Designing a minibinder against a bacterial DUF5619 protein

This site on a bacterial DUF5619 domain-containing protein posed a mixed chemical problem. Its strands offered hydrophobic side chains to cover, but among and around them lay backbone groups, aromatic rings and charges. A binder had to bury the greasy surface without stranding polar atoms away from water.

Target sequence: MTDKSCPITPGVPDLSTIETVSLNPENTLQNYQKAMVIAKEQAEQRLEEYMLISWYDRDRDFESPPNTTEKSDDGPKDGYIHYGLNHGAKLKVDIENGRFVFFFTPIEW

Starting binder, a helical 69-residue protein: SKKIRKLIRALLRALDEGNVKVAKKIYRKLKREVRKQFGKSTKRFRMYLIILAGQIEALAIAQAEDDSN

Folding the sequences together gives this model.
């Protein structure tokens, strides 16, 4: 029934090299600041020293860094995803099914 | 270099504390120090400069929204 022989889908990020953590807290989080605290806890546990690369708050339709989506006419903002991948993200923390998404990299000295 | 490590850690602490003014001051010092570097690690630290600049801008924007409440 499903067709798995679809052609390559341009613009779909390849996250196969990134560890993904998907969280759905028992109580819905109030805002992105609460989500960021949780995401940073995940990064500290997995990466020790880390840097937040990019993130997205669906409630505000806000991506960090700002204005990284240059083709907004093609659908939802995806600049934070491409920015994260292009800048060495190793960890993605997805909170509440895409409501808050954070990309992190370990700091290498 | 120890100086670059100290500056990055200080900048990250300023971002965690929400202190955009201090973060910007540290960023300028860090940028100068990274630009002095020669060798294999220079590309990585220049990438970190880009990432940190983006986070400073995001914090500044988020604080401007909070101030308009």

All structures and binding effects described here were inferred by computation, not observed in experiments.

Initially, the binder's third helix laid Tyr48, Ile51 and Leu52 against target Met51, while Arg9 and Asp16 in its first helix formed salt bridges with target Glu49 and Lys40. Every mutation was made in the binder, and each mutant was built from and compared with the reference, the best design so far.

1. Phenylalanine 45 to lysine, alanine 58 to isoleucine and glutamate 65 to tyrosine, all in the third helix, came out behind in the prediction. Ile58 packed more fully against target Phe62 and Ser64, but Lys45 only grazed the target and Tyr65 found no lasting partner. Added packing at one position did not carry the combination.

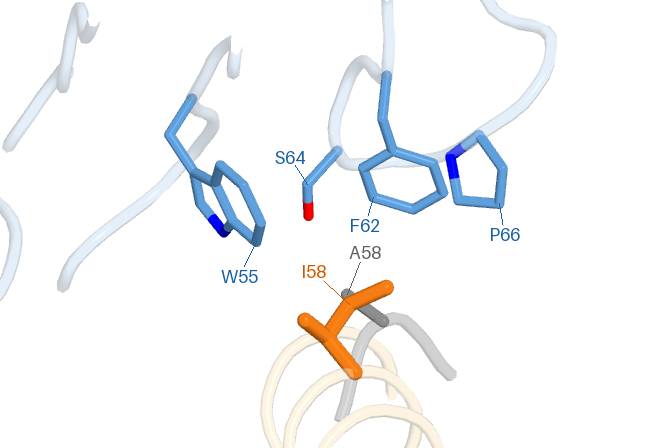
Alanine 58 to isoleucine beside target Trp55, Phe62, Ser64 and Pro66, with the old side chain gray, the new one orange and target residues blue. Throughout, dashed lines are the polar contacts of just the one model drawn; the text goes by what most predictions agree on, which may be fewer bonds.

2. Arginine 9 to glutamine, tyrosine 48 to methionine and isoleucine 51 to tryptophan ranked far lower. The original residues had supplied the salt bridge to target Glu49, a hydrogen bond to the backbone of target Glu108 and packing around target Met51. The mutant could not be placed reliably, so its contacts offered no explanation.

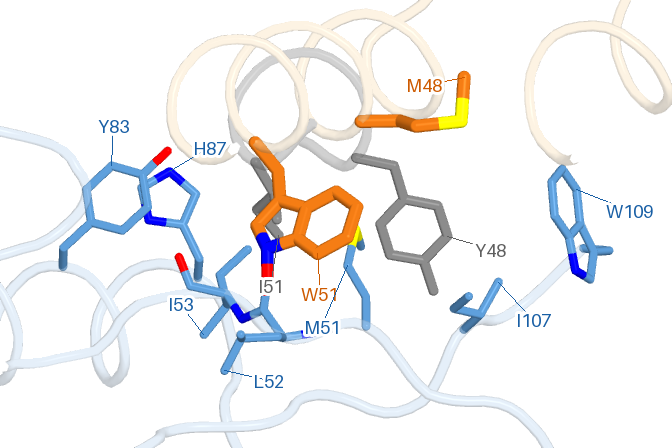
Isoleucine 51 to tryptophan and tyrosine 48 to methionine, with target Met51, Ile53, His87 and Ile107.

3. Isoleucine 50 to asparagine with isoleucine 51 to methionine ranked about level, and the reference stayed. The binder's new methionine covered target Met51, Ile53 and His87 as isoleucine had, suggesting that a flexible hydrophobic chain could substitute. Binder position 50 remained marginal to the interface.

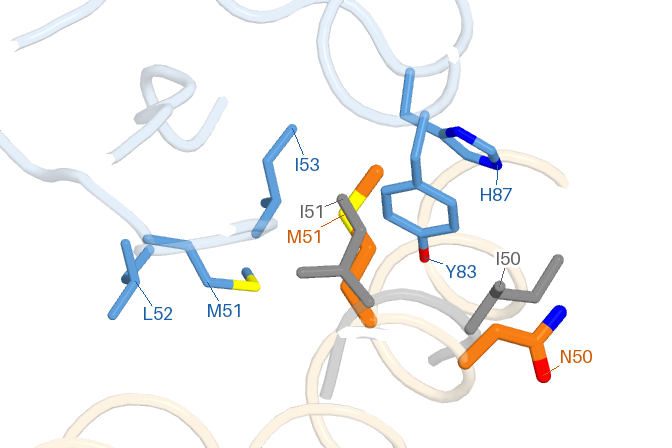
Isoleucine 51 to methionine and isoleucine 50 to asparagine, with target Met51, Ile53, Tyr83 and His87.

4. The mutant combining isoleucine 8 to phenylalanine, phenylalanine 45 to glutamine and isoleucine 51 to tyrosine ranked lower. Phe8, in the first helix, reached target Met51 and Ile107, and Tyr51 hydrogen-bonded to target His87. However, binder Met47 lost that histidine and Gln45 made no stable contact. The larger ring at position 51 may have displaced useful packing.

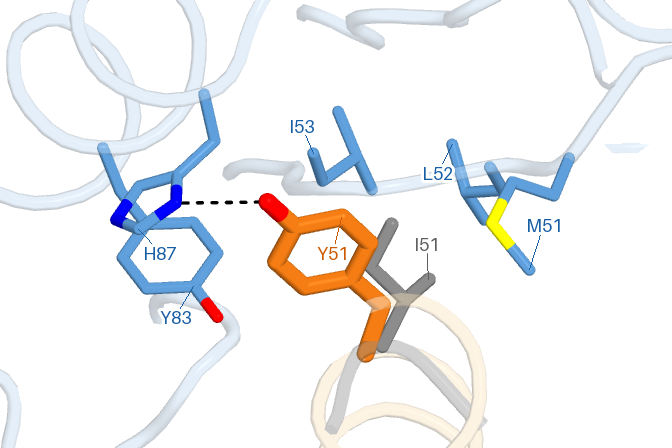
Isoleucine 51 to tyrosine among target Met51, Ile53, Tyr83 and His87.

5. Glutamate 57 to leucine, in the third helix, left the ranking essentially unchanged and was not kept. Both side chains rested on target Pro66, so this contact apparently did not require a charge.

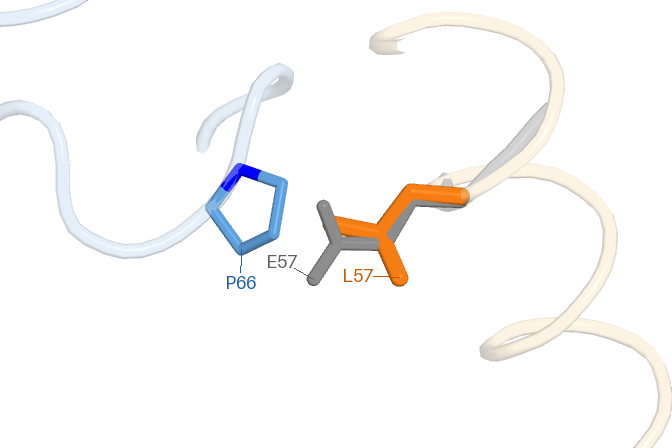
Glutamate 57 to leucine beside target Pro66.

6. Leucine 12 to arginine with aspartate 66 to glutamate came out ahead in the prediction and became the reference. In the first helix, Leu12 had only brushed the target, whereas Arg12 lay against target Tyr50 and Ile107 and hydrogen-bonded to the Tyr50 backbone. Late in the third helix, Glu66, one carbon longer than aspartate, formed hydrogen bonds with target Tyr32 and Gln33. Either mutation, or both, could have helped.

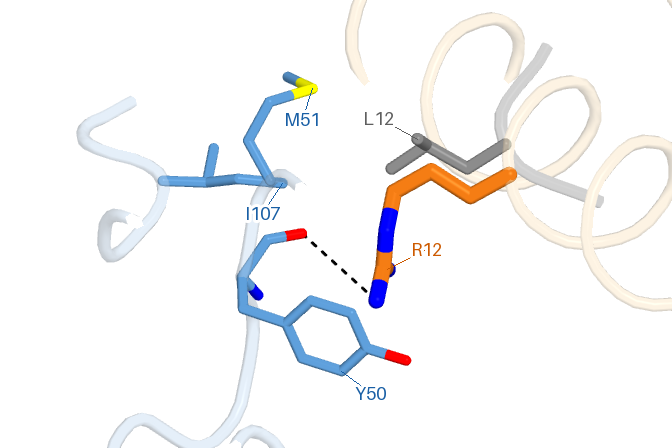
Leucine 12 to arginine beside target Tyr50, Met51 and Ile107.

7. Arginine 12 to lysine ranked higher and was carried forward. Lysine kept the packing and backbone hydrogen bond at target Tyr50 but gave up target Ile107. Its smaller charged tip may have fitted more easily, though the contacts did not explain the gain.

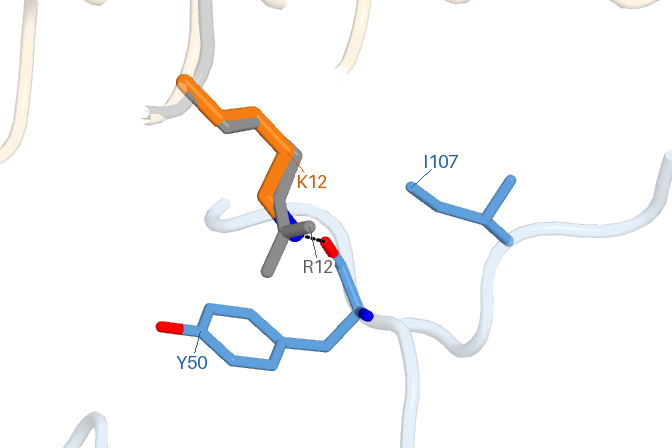
Arginine 12 to lysine beside target Tyr50 and Ile107.

8. Isoleucine 61 to proline fell far behind in the prediction. Packing on target Phe62 and Pro66 disappeared, and binder Ala58, Glu65 and Glu66 lost contacts with target Phe62, Arg60 and Gln33, respectively. Proline cannot donate a helical backbone hydrogen bond, so distortion of the third helix probably spread the damage.

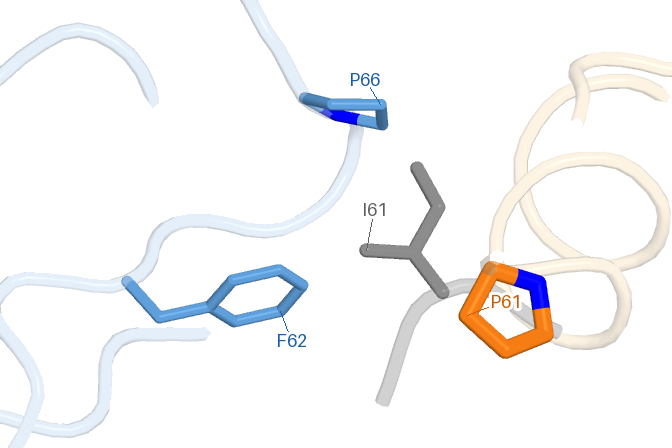
Isoleucine 61 to proline beside target Phe62 and Pro66.

9. Together, arginine 5 to lysine, lysine 12 to isoleucine and arginine 44 to leucine ranked far lower. Lys5, in the first helix, still leaned on target Trp109. Ile12, however, lost the hydrogen bond to the target backbone at Tyr50, and Leu44, in the third helix, lost those at target Glu108 and Trp109. Hydrocarbon side chains cannot make such bonds, a plausible reason for the drop.

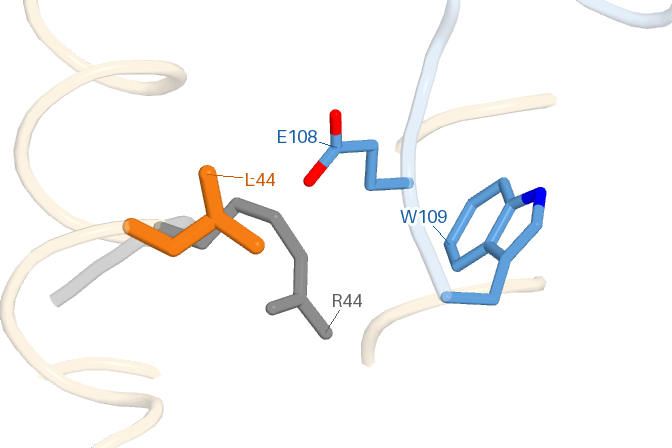
Arginine 44 to leucine beside target Glu108 and Trp109.

10. Lysine 12 to leucine with glutamate 57 to alanine came out behind in the prediction. Leu12 exchanged the hydrogen bond to target Tyr50 for packing on target Met51, while the short Ala57 lost target Pro66. This fitted a preference for a donor at position 12, although both losses may have mattered.

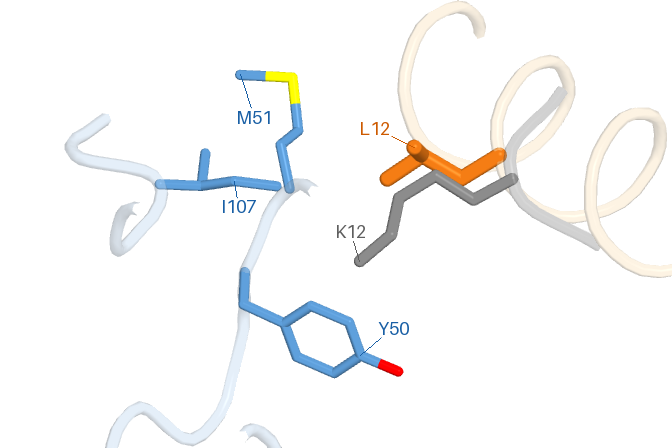
Lysine 12 to leucine beside target Tyr50, Met51 and Ile107.

11. Alanine 62 to asparagine, in the third helix, ranked higher and entered the reference. Alanine had simply rested against target Tyr32. Asparagine kept that contact, added packing on target Phe62 and hydrogen-bonded to target Tyr32 and Arg60. Its compact amide seemed well suited to a patch mixing rings with polar groups.

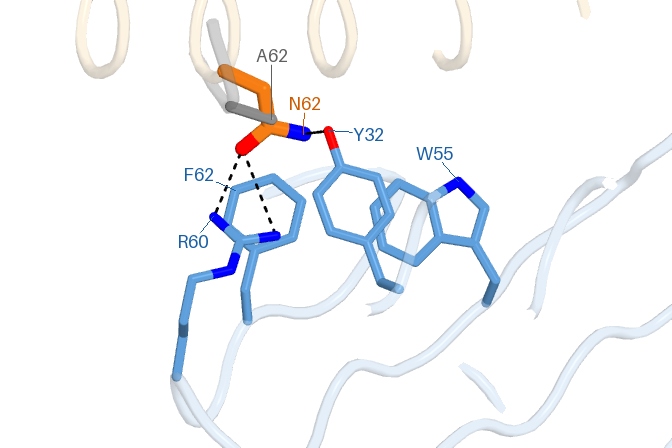
Alanine 62 to asparagine among target Tyr32, Trp55, Arg60 and Phe62.

12. Tyrosine 27 to histidine finished about even with the reference and was set aside. Neither side chain at this second-helix position engaged the target consistently, which probably explained the indifference.

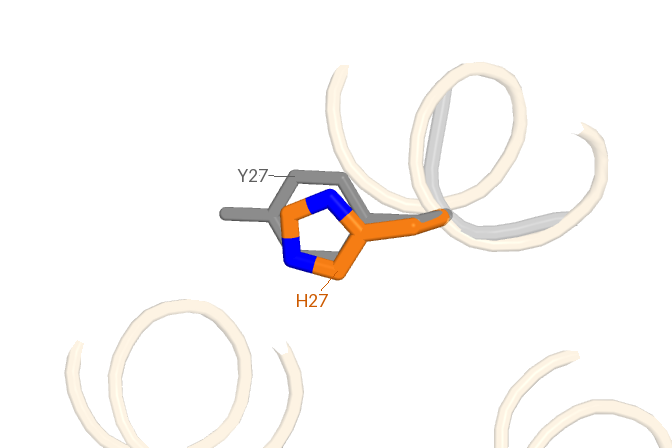
Tyrosine 27 to histidine, with no target residue near enough to draw.

13. Glycine 18 to arginine, serine 41 to lysine and isoleucine 50 to threonine came out ahead in the prediction, and all were kept. From a binder loop, Arg18 hydrogen-bonded to target Tyr32 and lay against target Gln33. Lys41, early in the third helix, met target Trp109, while Thr50 remained peripheral. Long side chains at previously idle positions likely extended the interface, but no mutation was tested alone.

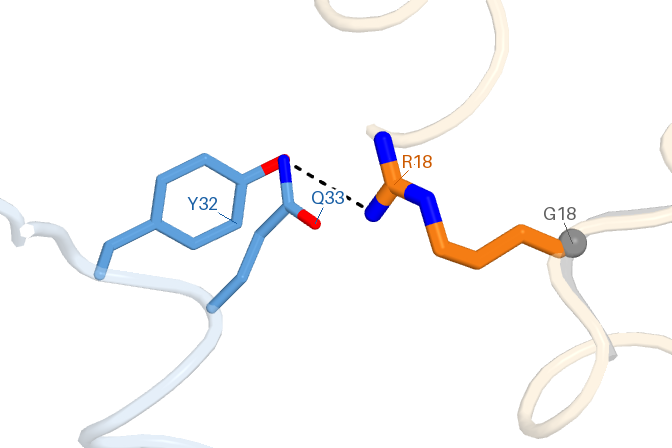
Glycine 18 to arginine beside target Tyr32 and Gln33.

14. With isoleucine 51 to tryptophan, glycine 54 to tyrosine and glutamate 66 to phenylalanine, the mutant ranked far lower. Trp51 added target Tyr83 and Thr105 to its neighbors, and Tyr54, a helical turn away, covered target Pro65 and Tyr83. Yet Phe66 could not retain glutamate's hydrogen bonds, and binder Arg18 and Asn62 lost theirs to target Tyr32. The extra bulk may have shifted the binder at the expense of this polar network.

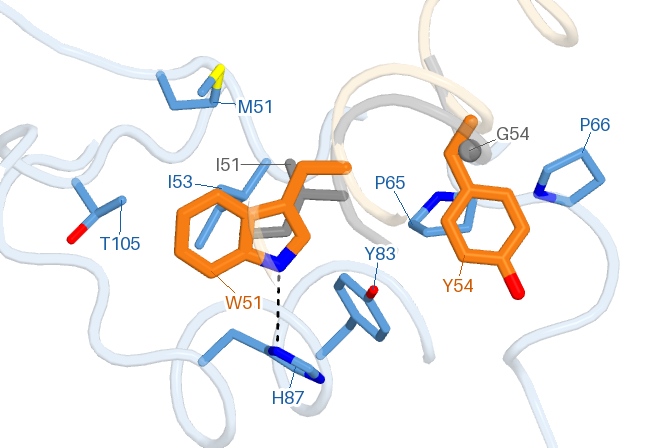
Isoleucine 51 to tryptophan and glycine 54 to tyrosine, with target Met51, Pro65, Tyr83, His87 and Thr105.

15. Tyrosine 48 to glutamate with glutamate 57 to lysine ranked lower. Glu48 retained target Met51 but lost target Ile107 and the backbone hydrogen bond at target Glu108, where binder Arg44 also lost its packing. Because Lys57 still touched target Pro66, putting a charge in place of the ring was the likelier cause.

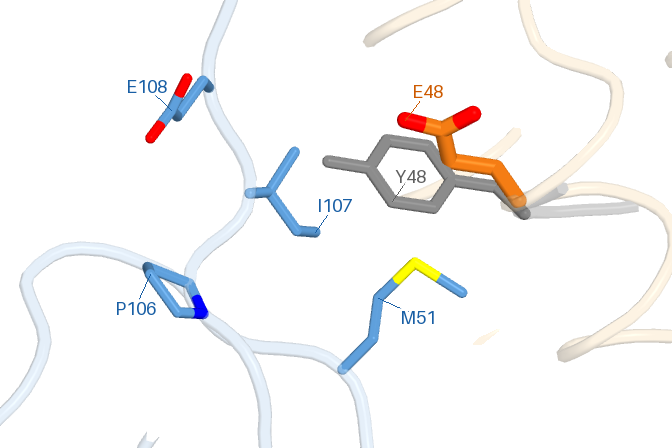
Tyrosine 48 to glutamate beside target Met51, Pro106, Ile107 and Glu108.

16. Glutamate 57 to leucine with isoleucine 61 to methionine came out roughly level and was not adopted. Both positions stayed against target Pro66, whose ring seemed to accept differently shaped partners.

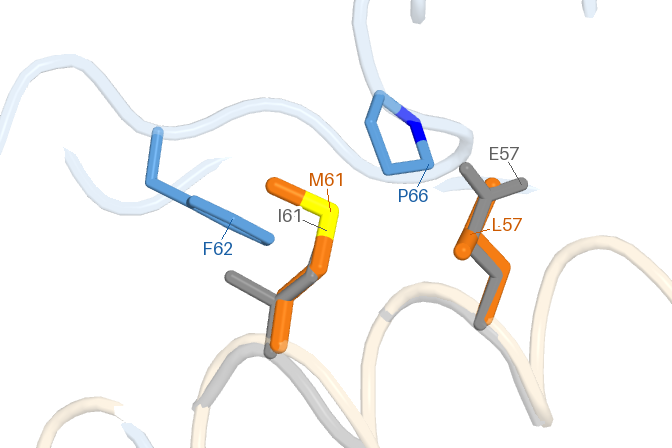
Isoleucine 61 to methionine and glutamate 57 to leucine beside target Pro66.

17. Arginine 5 to phenylalanine made no appreciable difference to the ranking, so the reference stood. Either residue lay against target Trp109, suggesting that a broad surface mattered more there than charge.

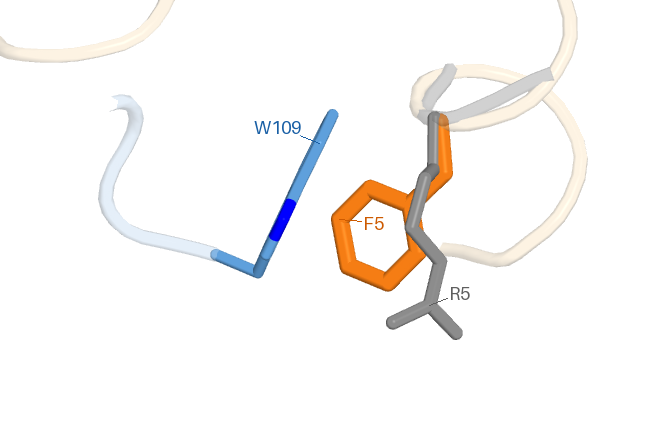
Arginine 5 to phenylalanine beside target Trp109.

The best design was mutant 13, which ranked far higher than the start and had a confidently predicted interface. It had acquired Lys12, Arg18, Lys41, Thr50, Asn62 and Glu66.

Final sequence: SKKIRKLIRALKRALDERNVKVAKKIYRKLKREVRKQFGKKTKRFRMYLTILAGQIEALAINQAEEDSN

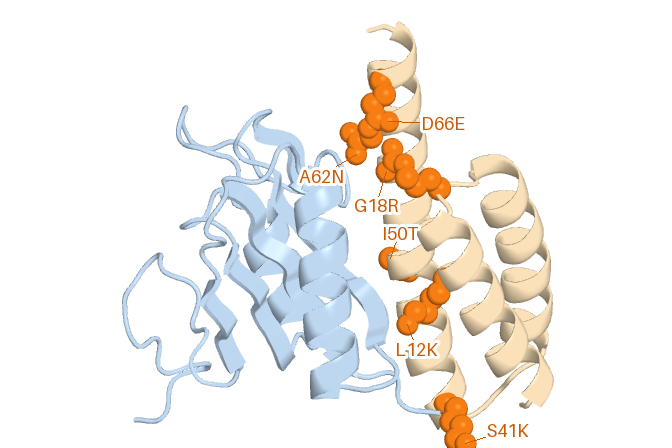
The whole final complex, with the target pale blue, the binder pale orange and side chains differing from the start as orange spheres.

The predictions favored a binder that preserved its hydrophobic center, with Tyr48, Ile51 and Leu52 over target Met51 and nearby Gln55 hydrogen-bonded to the backbone of target Ile53. Around that center, they favored polar side chains that reached specific partners: lysine at position 12 for the backbone of target Tyr50, asparagine at 62 for target Tyr32 and Arg60, and, on evidence from combined mutations, Arg18 and Glu66 for target Tyr32 and Gln33. Binder Arg9, Asp16, Arg44 and Glu65 supplied salt bridges, while Arg5, Ile8 and Lys41 covered target Trp109.

Binder positions 5 and 57 tolerated sizeable hydrophobic replacements, and 51 and 61 accepted methionine. The predictions disfavored proline at 61, along with combinations that put an aromatic ring at 51, removed the tyrosine at 48, or replaced hydrogen-bonding side chains at 12, 44 or 66 with hydrocarbon.